Engineer: The target is a STAS/SEC14 domain-containing protein from Pontibacter.

Target sequence: MKKELRNCDDEVYFTVETDAQNGWIRGCWYGIVPIEQIKSASLLYVDCLQRSPYTKILSDIRYLKSSFLDANDWLERVCLAPAVQAGLTSFAYLIPEDFTDKLAVEDFCRRAQGSFRVHIYDNEDDAVEWLKGCK

Starting minibinder: GKKKEKEEEIARLMRELFDAFDAFMDRIFDKLEELEENGGGGSFEDDEEVQKMFDDFEEEFEKRYEKIEKKAQ

A model of the two together, with the target as the first chain:
Amino acid sequence: MKKELRNCDDEVYFTVETDAQNGWIRGCWYGIVPIEQIKSASLLYVDCLQRSPYTKILSDIRYLKSSFLDANDWLERVCLAPAVQAGLTSFAYLIPEDFTDKLAVEDFCRRAQGSFRVHIYDNEDDAVEWLKGCK
Amino acid sequence: GKKKEKEEEIARLMRELFDAFDAFMDRIFDKLEELEENGGGGSFEDDEEVQKMFDDFEEEFEKRYEKIEKKAQ
Repeated sequence: MKKELRNCDDEVYFTVETDAQNGWIRGCWYGIVPIEQIKSASLLYVDCLQRSPYTKILSDIRYLKSSFLDANDWLERVCLAPAVQAGLTSFAYLIPEDFTDKLAVEDFCRRAQGSFRVHIYDNEDDAVEWLKGCK
Repeated sequence: GKKKEKEEEIARLMRELFDAFDAFMDRIFDKLEELEENGGGGSFEDDEEVQKMFDDFEEEFEKRYEKIEKKAQ
């Protein structure tokens, strides 16, 4: 399964695909993404969880150029319960080395406590190693 | 018992919440597919119908979730 979302300039801002070899869902974010687009992309994560046997997400925000802090309340109130119902247990953020929006990621981690595990990595190998070790 | 009845009612309300969520997702992704088939690189999020679908659903979802929270107290 592989899907993408495009903005009004026909640029891809989010892709999601199942990684059958590793056994998880990989999402990739690109550019400046307003809150409405974050909502659509997050629903697509839940849809992908519902349609696959996978319970793990690798969320690659290395190319995201905007904060998602303002979306976290909506994500917590609307998406967390359906995501857990769909089987989500482990969520890894893959951030750039020069990441400046730590507030959004840390706030999401705090809100997700008790629902599923959220870890943050600045290199892909560490994120992959952690997800592979999750049961 | 009263605790068992409360837990069963909460479970019923949660099932209704997830059914509403699934119906909303079906409608949103049907709209996305429709926009793609019409050759549109058009803005999904700028569509007035899509905006109303999100607004209506968010209001419904919040009401349902608040009812569950009150019952859980």

Analyst: Every structure and binding outcome here is a prediction, with no measurement behind it.

Engineer: What does F21->H + S43->G + E58->S do to the starting binder?

Analyst: Predicted binding is much weaker, and no reliable complex emerges. Originally, F21 in the binder's first helix rests against target L43, V46, V78 and P82, and loop residue S43 meets target C8. E58, in the second helix, forms a salt bridge with target K39 and a hydrogen bond to W74. This mutant cannot separate the three effects.

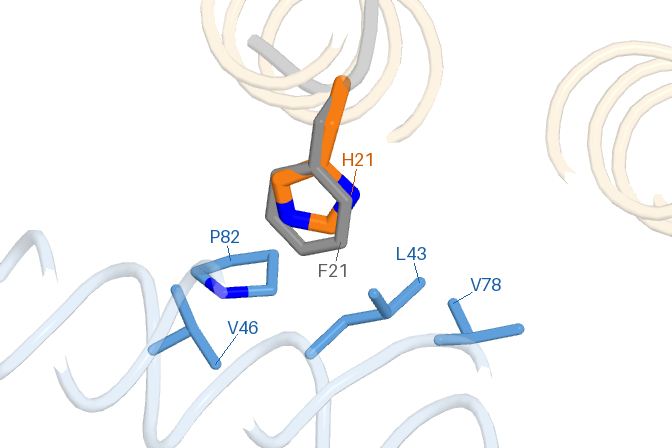
F21->H is overlaid on the earlier pose near target L43, V46, V78 and P82, with the old side chain gray, the new one orange and target residues blue. Here and below, any dashes link polar atoms that lie close in one sampled model; the text counts only contacts that most of the models share.

Engineer: What about F21->Y alone?

Analyst: Predicted affinity is far lower. Tyrosine keeps target L43, V78 and P82 but loses V46. Its added hydroxyl probably fits poorly in this nonpolar patch.

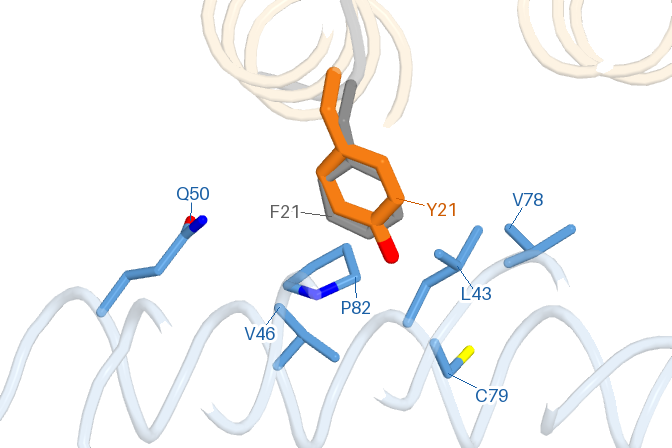
F21->Y is shown with target L43, V46, Q50, V78, C79 and P82.

Engineer: And F21->S?

Analyst: By the model, it is much less likely to bind, and its placement is uncertain. Small, polar serine presumably cannot fill the space between the four hydrophobic target residues that surround phenylalanine.

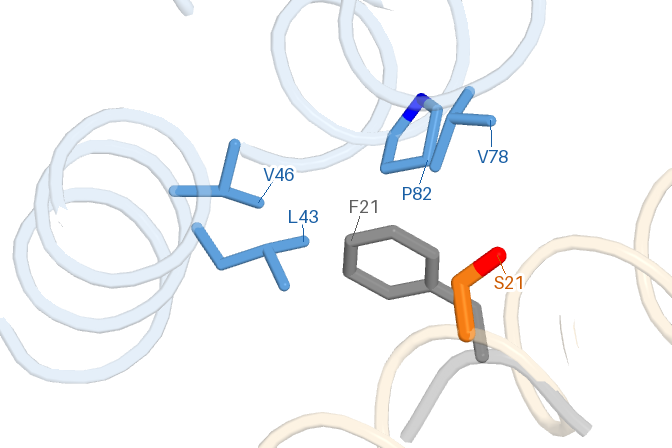
F21->S is shown with target L43, V46, V78 and P82.

Engineer: How does E58->K fare?

Analyst: Predicted binding is far weaker, with no dependable pose. The charge reversal probably replaces attraction to target K39 with repulsion, and lysine cannot accept a hydrogen bond from target W74.

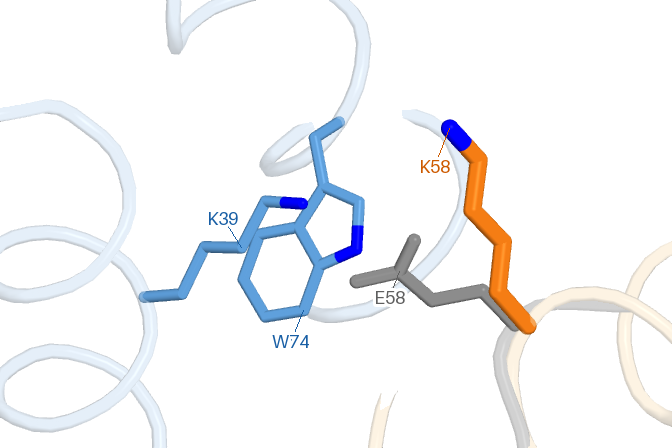
E58->K is overlaid on the earlier pose beside target K39 and W74.

Engineer: What happens with E45->N in the loop?

Analyst: Predicted affinity is much higher, making this the best design so far. Glutamate simply lay against target E36 and Q37. Asparagine keeps those contacts and adds hydrogen bonds to the target's E36 backbone and to S40. Nearby, binder G42 gains a backbone hydrogen bond with target C8. A neutral amide can both donate and accept hydrogen bonds, and it may also relieve repulsion from target E36.

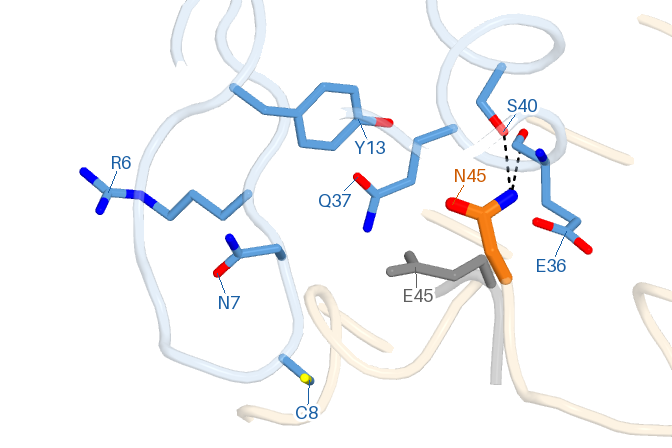
E45->N is shown with target residues including C8, E36, Q37 and S40.

Engineer: Keeping N45, what does F29->M do in the first helix?

Analyst: It lowers predicted affinity. Methionine touches target L43, L44 and D47, as the ring did. The binder's G42 hydrogen bond disappears, while new contacts include binder L32 with target L5 and binder N45 with target Y13. These mixed changes don't readily explain the decline.

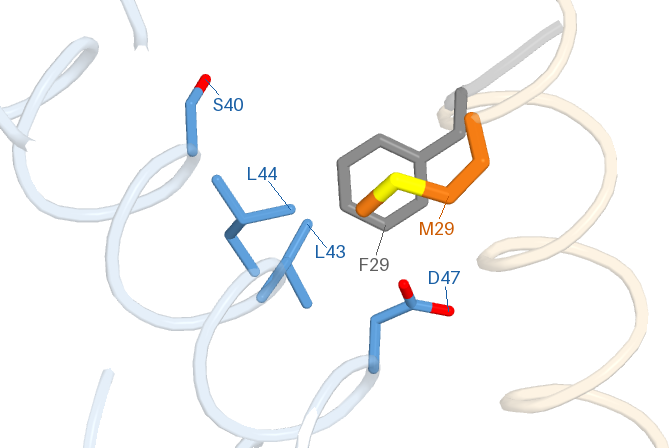
F29->M is shown with target S40, L43, L44 and D47.

Engineer: How about D22->S + F29->L + G41->A?

Analyst: This mutant is far less likely to bind, by the model. In the first helix, serine loses D22's hydrogen bond to target Q50, and leucine retains target D47 but not L43 or L44. In the loop, alanine gives up a faint contact with target R6. Either helix mutation could be costly, but neither is isolated.

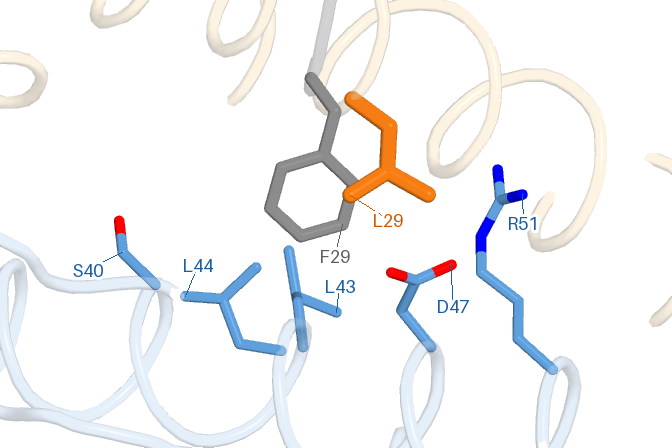
F29->L is shown with target S40, L43, L44, D47 and R51.

Engineer: And D22->N by itself?

Analyst: Predicted binding is much weaker, and the binder cannot be placed reliably. Asparagine has nearly aspartate's shape, so the charged carboxylate may matter, perhaps as a better hydrogen bond acceptor for target Q50.

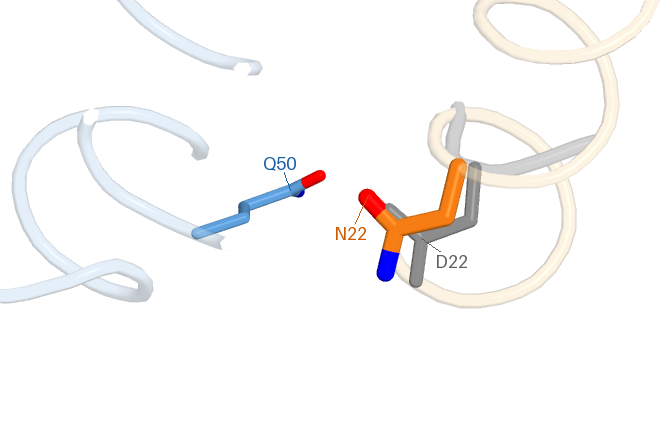
D22->N is overlaid on the earlier pose beside target Q50.

Engineer: What does R15->A do?

Analyst: Predicted affinity is essentially unchanged. Neither side chain at this first-helix position keeps a steady contact with the target, which probably explains the tolerance. The best design so far retains R15.

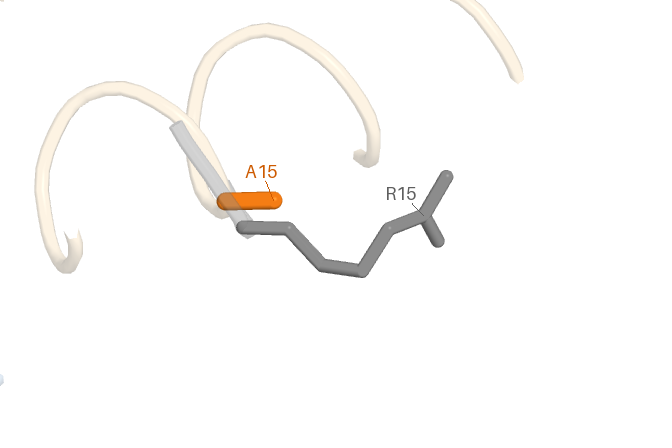
R15->A is shown with no target residue close enough to draw.

Engineer: And D22->K?

Analyst: Predicted affinity is lower. The hydrogen bond to target Q50 gives way to a glancing touch, again suggesting a preference for aspartate. The contacts don't explain why reversing the charge costs less than asparagine does.

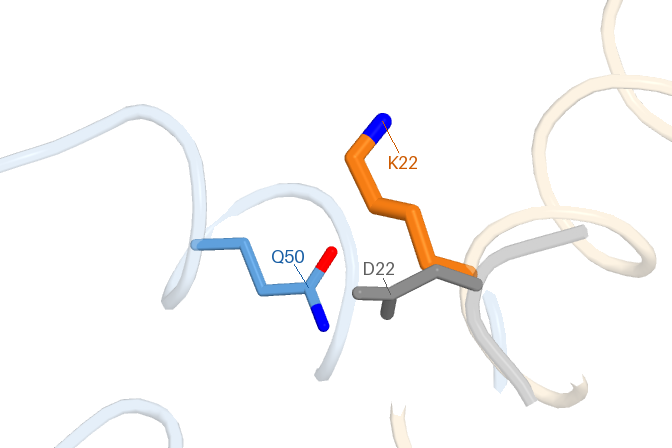
D22->K is shown beside target Q50.

Engineer: What comes of F21->M + E36->V + F54->L?

Analyst: The model makes binding much less likely and gives no trustworthy pose. Binder E36, in the first helix, only grazed target E4, whereas F54, in the second, lay against target K39, L43 and W74. Removing both that ring and F21 plausibly hollows out the interface, though the individual costs are unknown.

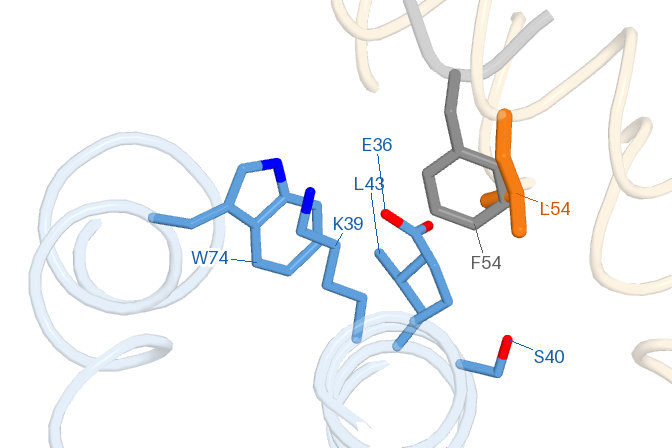
F54->L is shown with target E36, K39, S40, L43 and W74.

Engineer: How does F18->Y in the first helix compare?

Analyst: It has far weaker predicted binding than the best design so far. Both rings contact target A81, P82 and Q85, so the contacts offer no explanation. Partly burying the hydroxyl is one possible cost.

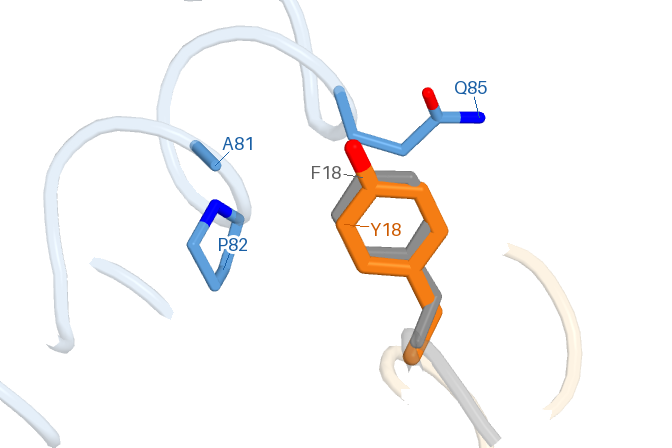
F18->Y is shown with target A81, P82 and Q85.

Engineer: What about F29->M + F44->L + F61->H?

Analyst: Predicted binding is stronger, and all three join N45 in the best design so far. In the second helix, F61 leaned on target R77 and V78; histidine keeps V78 and forms a hydrogen bond to R77's backbone. M29 preserves the ring's partners, while the binder's loop residue L44 brushes target R6 as well as S40. Binder I28, L32 and S43 gain contacts with target L43, L5 and N7, respectively, although the G42 hydrogen bond goes. Since F29->M alone was unfavorable, the gain probably comes from the other mutations or from the combination.

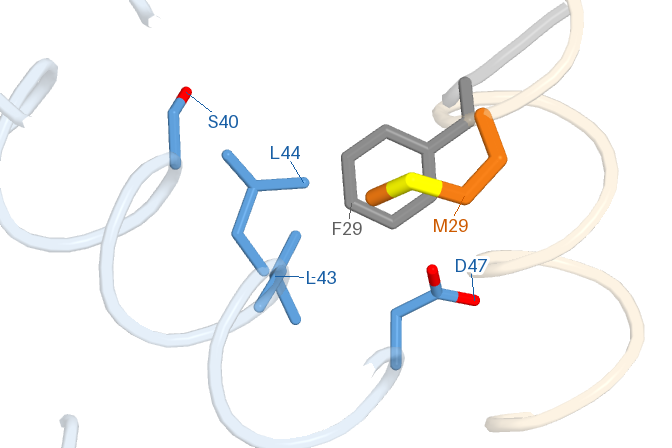
F29->M is shown in this mutant with target S40, L43, L44 and D47.

Engineer: From there, what does F18->L + S43->A + E66->A do?

Analyst: Predicted affinity stays about level, so these aren't carried forward. Leucine still covers target A81, P82 and Q85, and A43 still meets target N7. In the second helix, A66 loses a marginal contact with target R77, while binder E69 gains a salt bridge to it. Position 18 may need a nonpolar side chain more than a ring.

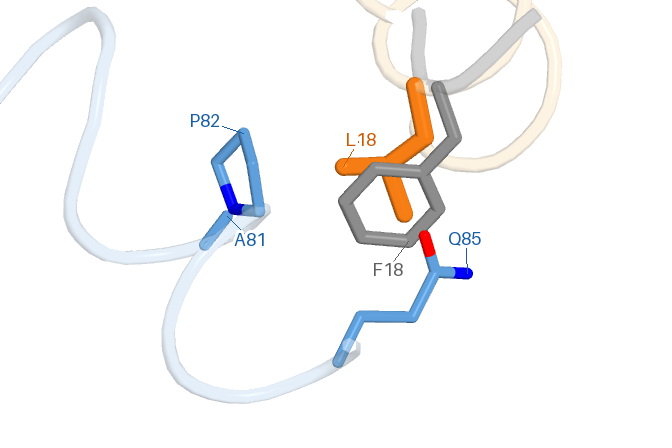
F18->L is shown with target A81, P82 and Q85.

Engineer: And D46->E + Y65->F + E69->F?

Analyst: Much weaker binding is predicted. In the loop, the longer E46 turns a slight contact with target C8 into a hydrogen bond to its backbone. In the second helix, F65 stays against target R77, but F69 loses glutamate's light touch there. Binder I28 also leaves target L43, and binder E36 loses its salt bridge with target K3. Those losses, and less negative charge near R77, may outweigh the new bond.

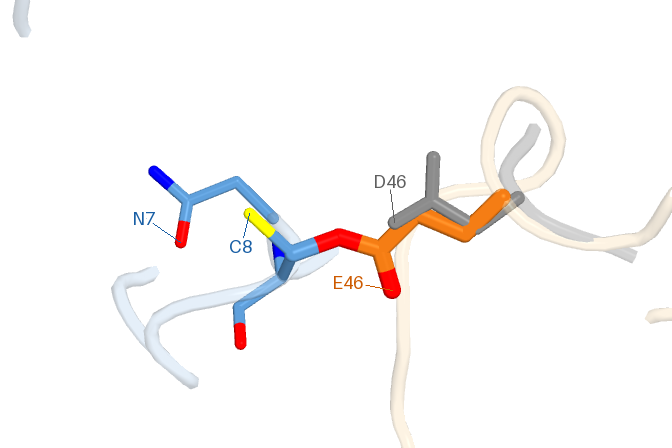
D46->E is shown with target N7 and C8.

Engineer: What happens with F21->Q + M25->Y + E58->M?

Analyst: Predicted affinity is far lower, without a credible pose. Binder M25, in the first helix, lay against target L43, V46 and D47, where tyrosine may be too bulky. Glutamine brings polarity to F21's hydrophobic site, and methionine cannot form E58's salt bridge with target K39. Any of these could contribute.

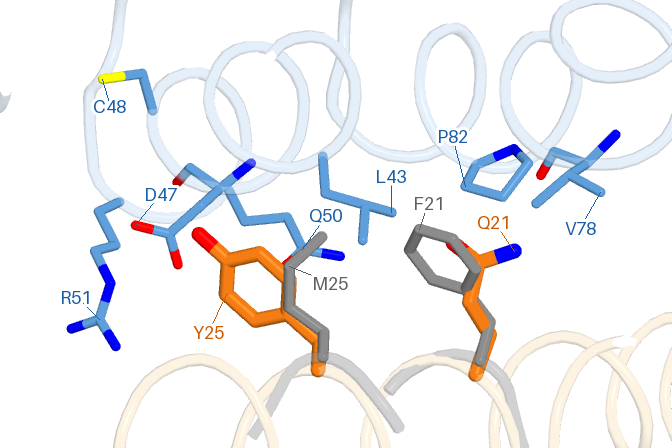
F21->Q + M25->Y is overlaid on the earlier pose near target residues including L43, D47, Q50, V78 and P82.

Engineer: Which design is best overall?

Analyst: The one carrying F29->M + F44->L + E45->N + F61->H. Its predicted binding is much stronger than the starting binder's, and its interface is modelled with confidence.

Final sequence: GKKKEKEEEIARLMRELFDAFDAFMDRIMDKLEELEENGGGGSLNDDEEVQKMFDDFEEEHEKRYEKIEKKAQ

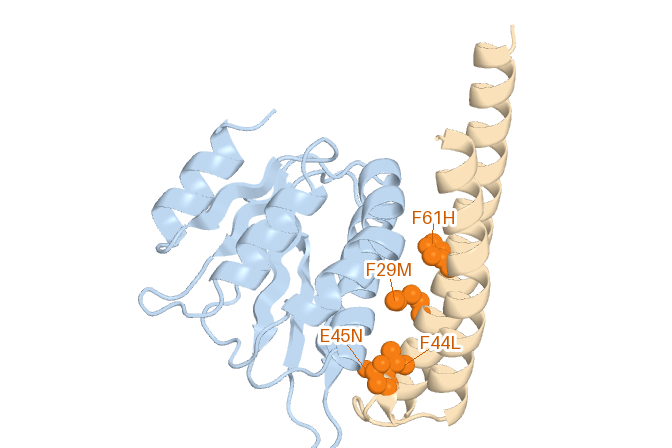
The whole final complex shows the target in pale blue and the binder in pale orange, with side chains that differ from the start as orange spheres.

Engineer: What does this target want from a binder?

Analyst: The predictions favor a nonpolar face over target L43, V46, V78 and P82, supplied by binder F18, F21, F24, M25, I28, M29, F54 and F57. Phenylalanine does best among the residues tried at 21, while 18 accepts leucine in one combination.

Around that face, they favor well-matched polar groups. The clearest gain is binder N45, whose amide bonds to the target's E36 backbone and S40. Acidic side chains suit binder position 22, facing target Q50, and 58, facing target K39 and W74. Binder H61, E62 and Y65 engage target R77, though their separate contributions are untested.

The predictions argue against polar replacements at binder position 21, tyrosine at 18, neutralizing or reversing D22, and a positive charge at 58.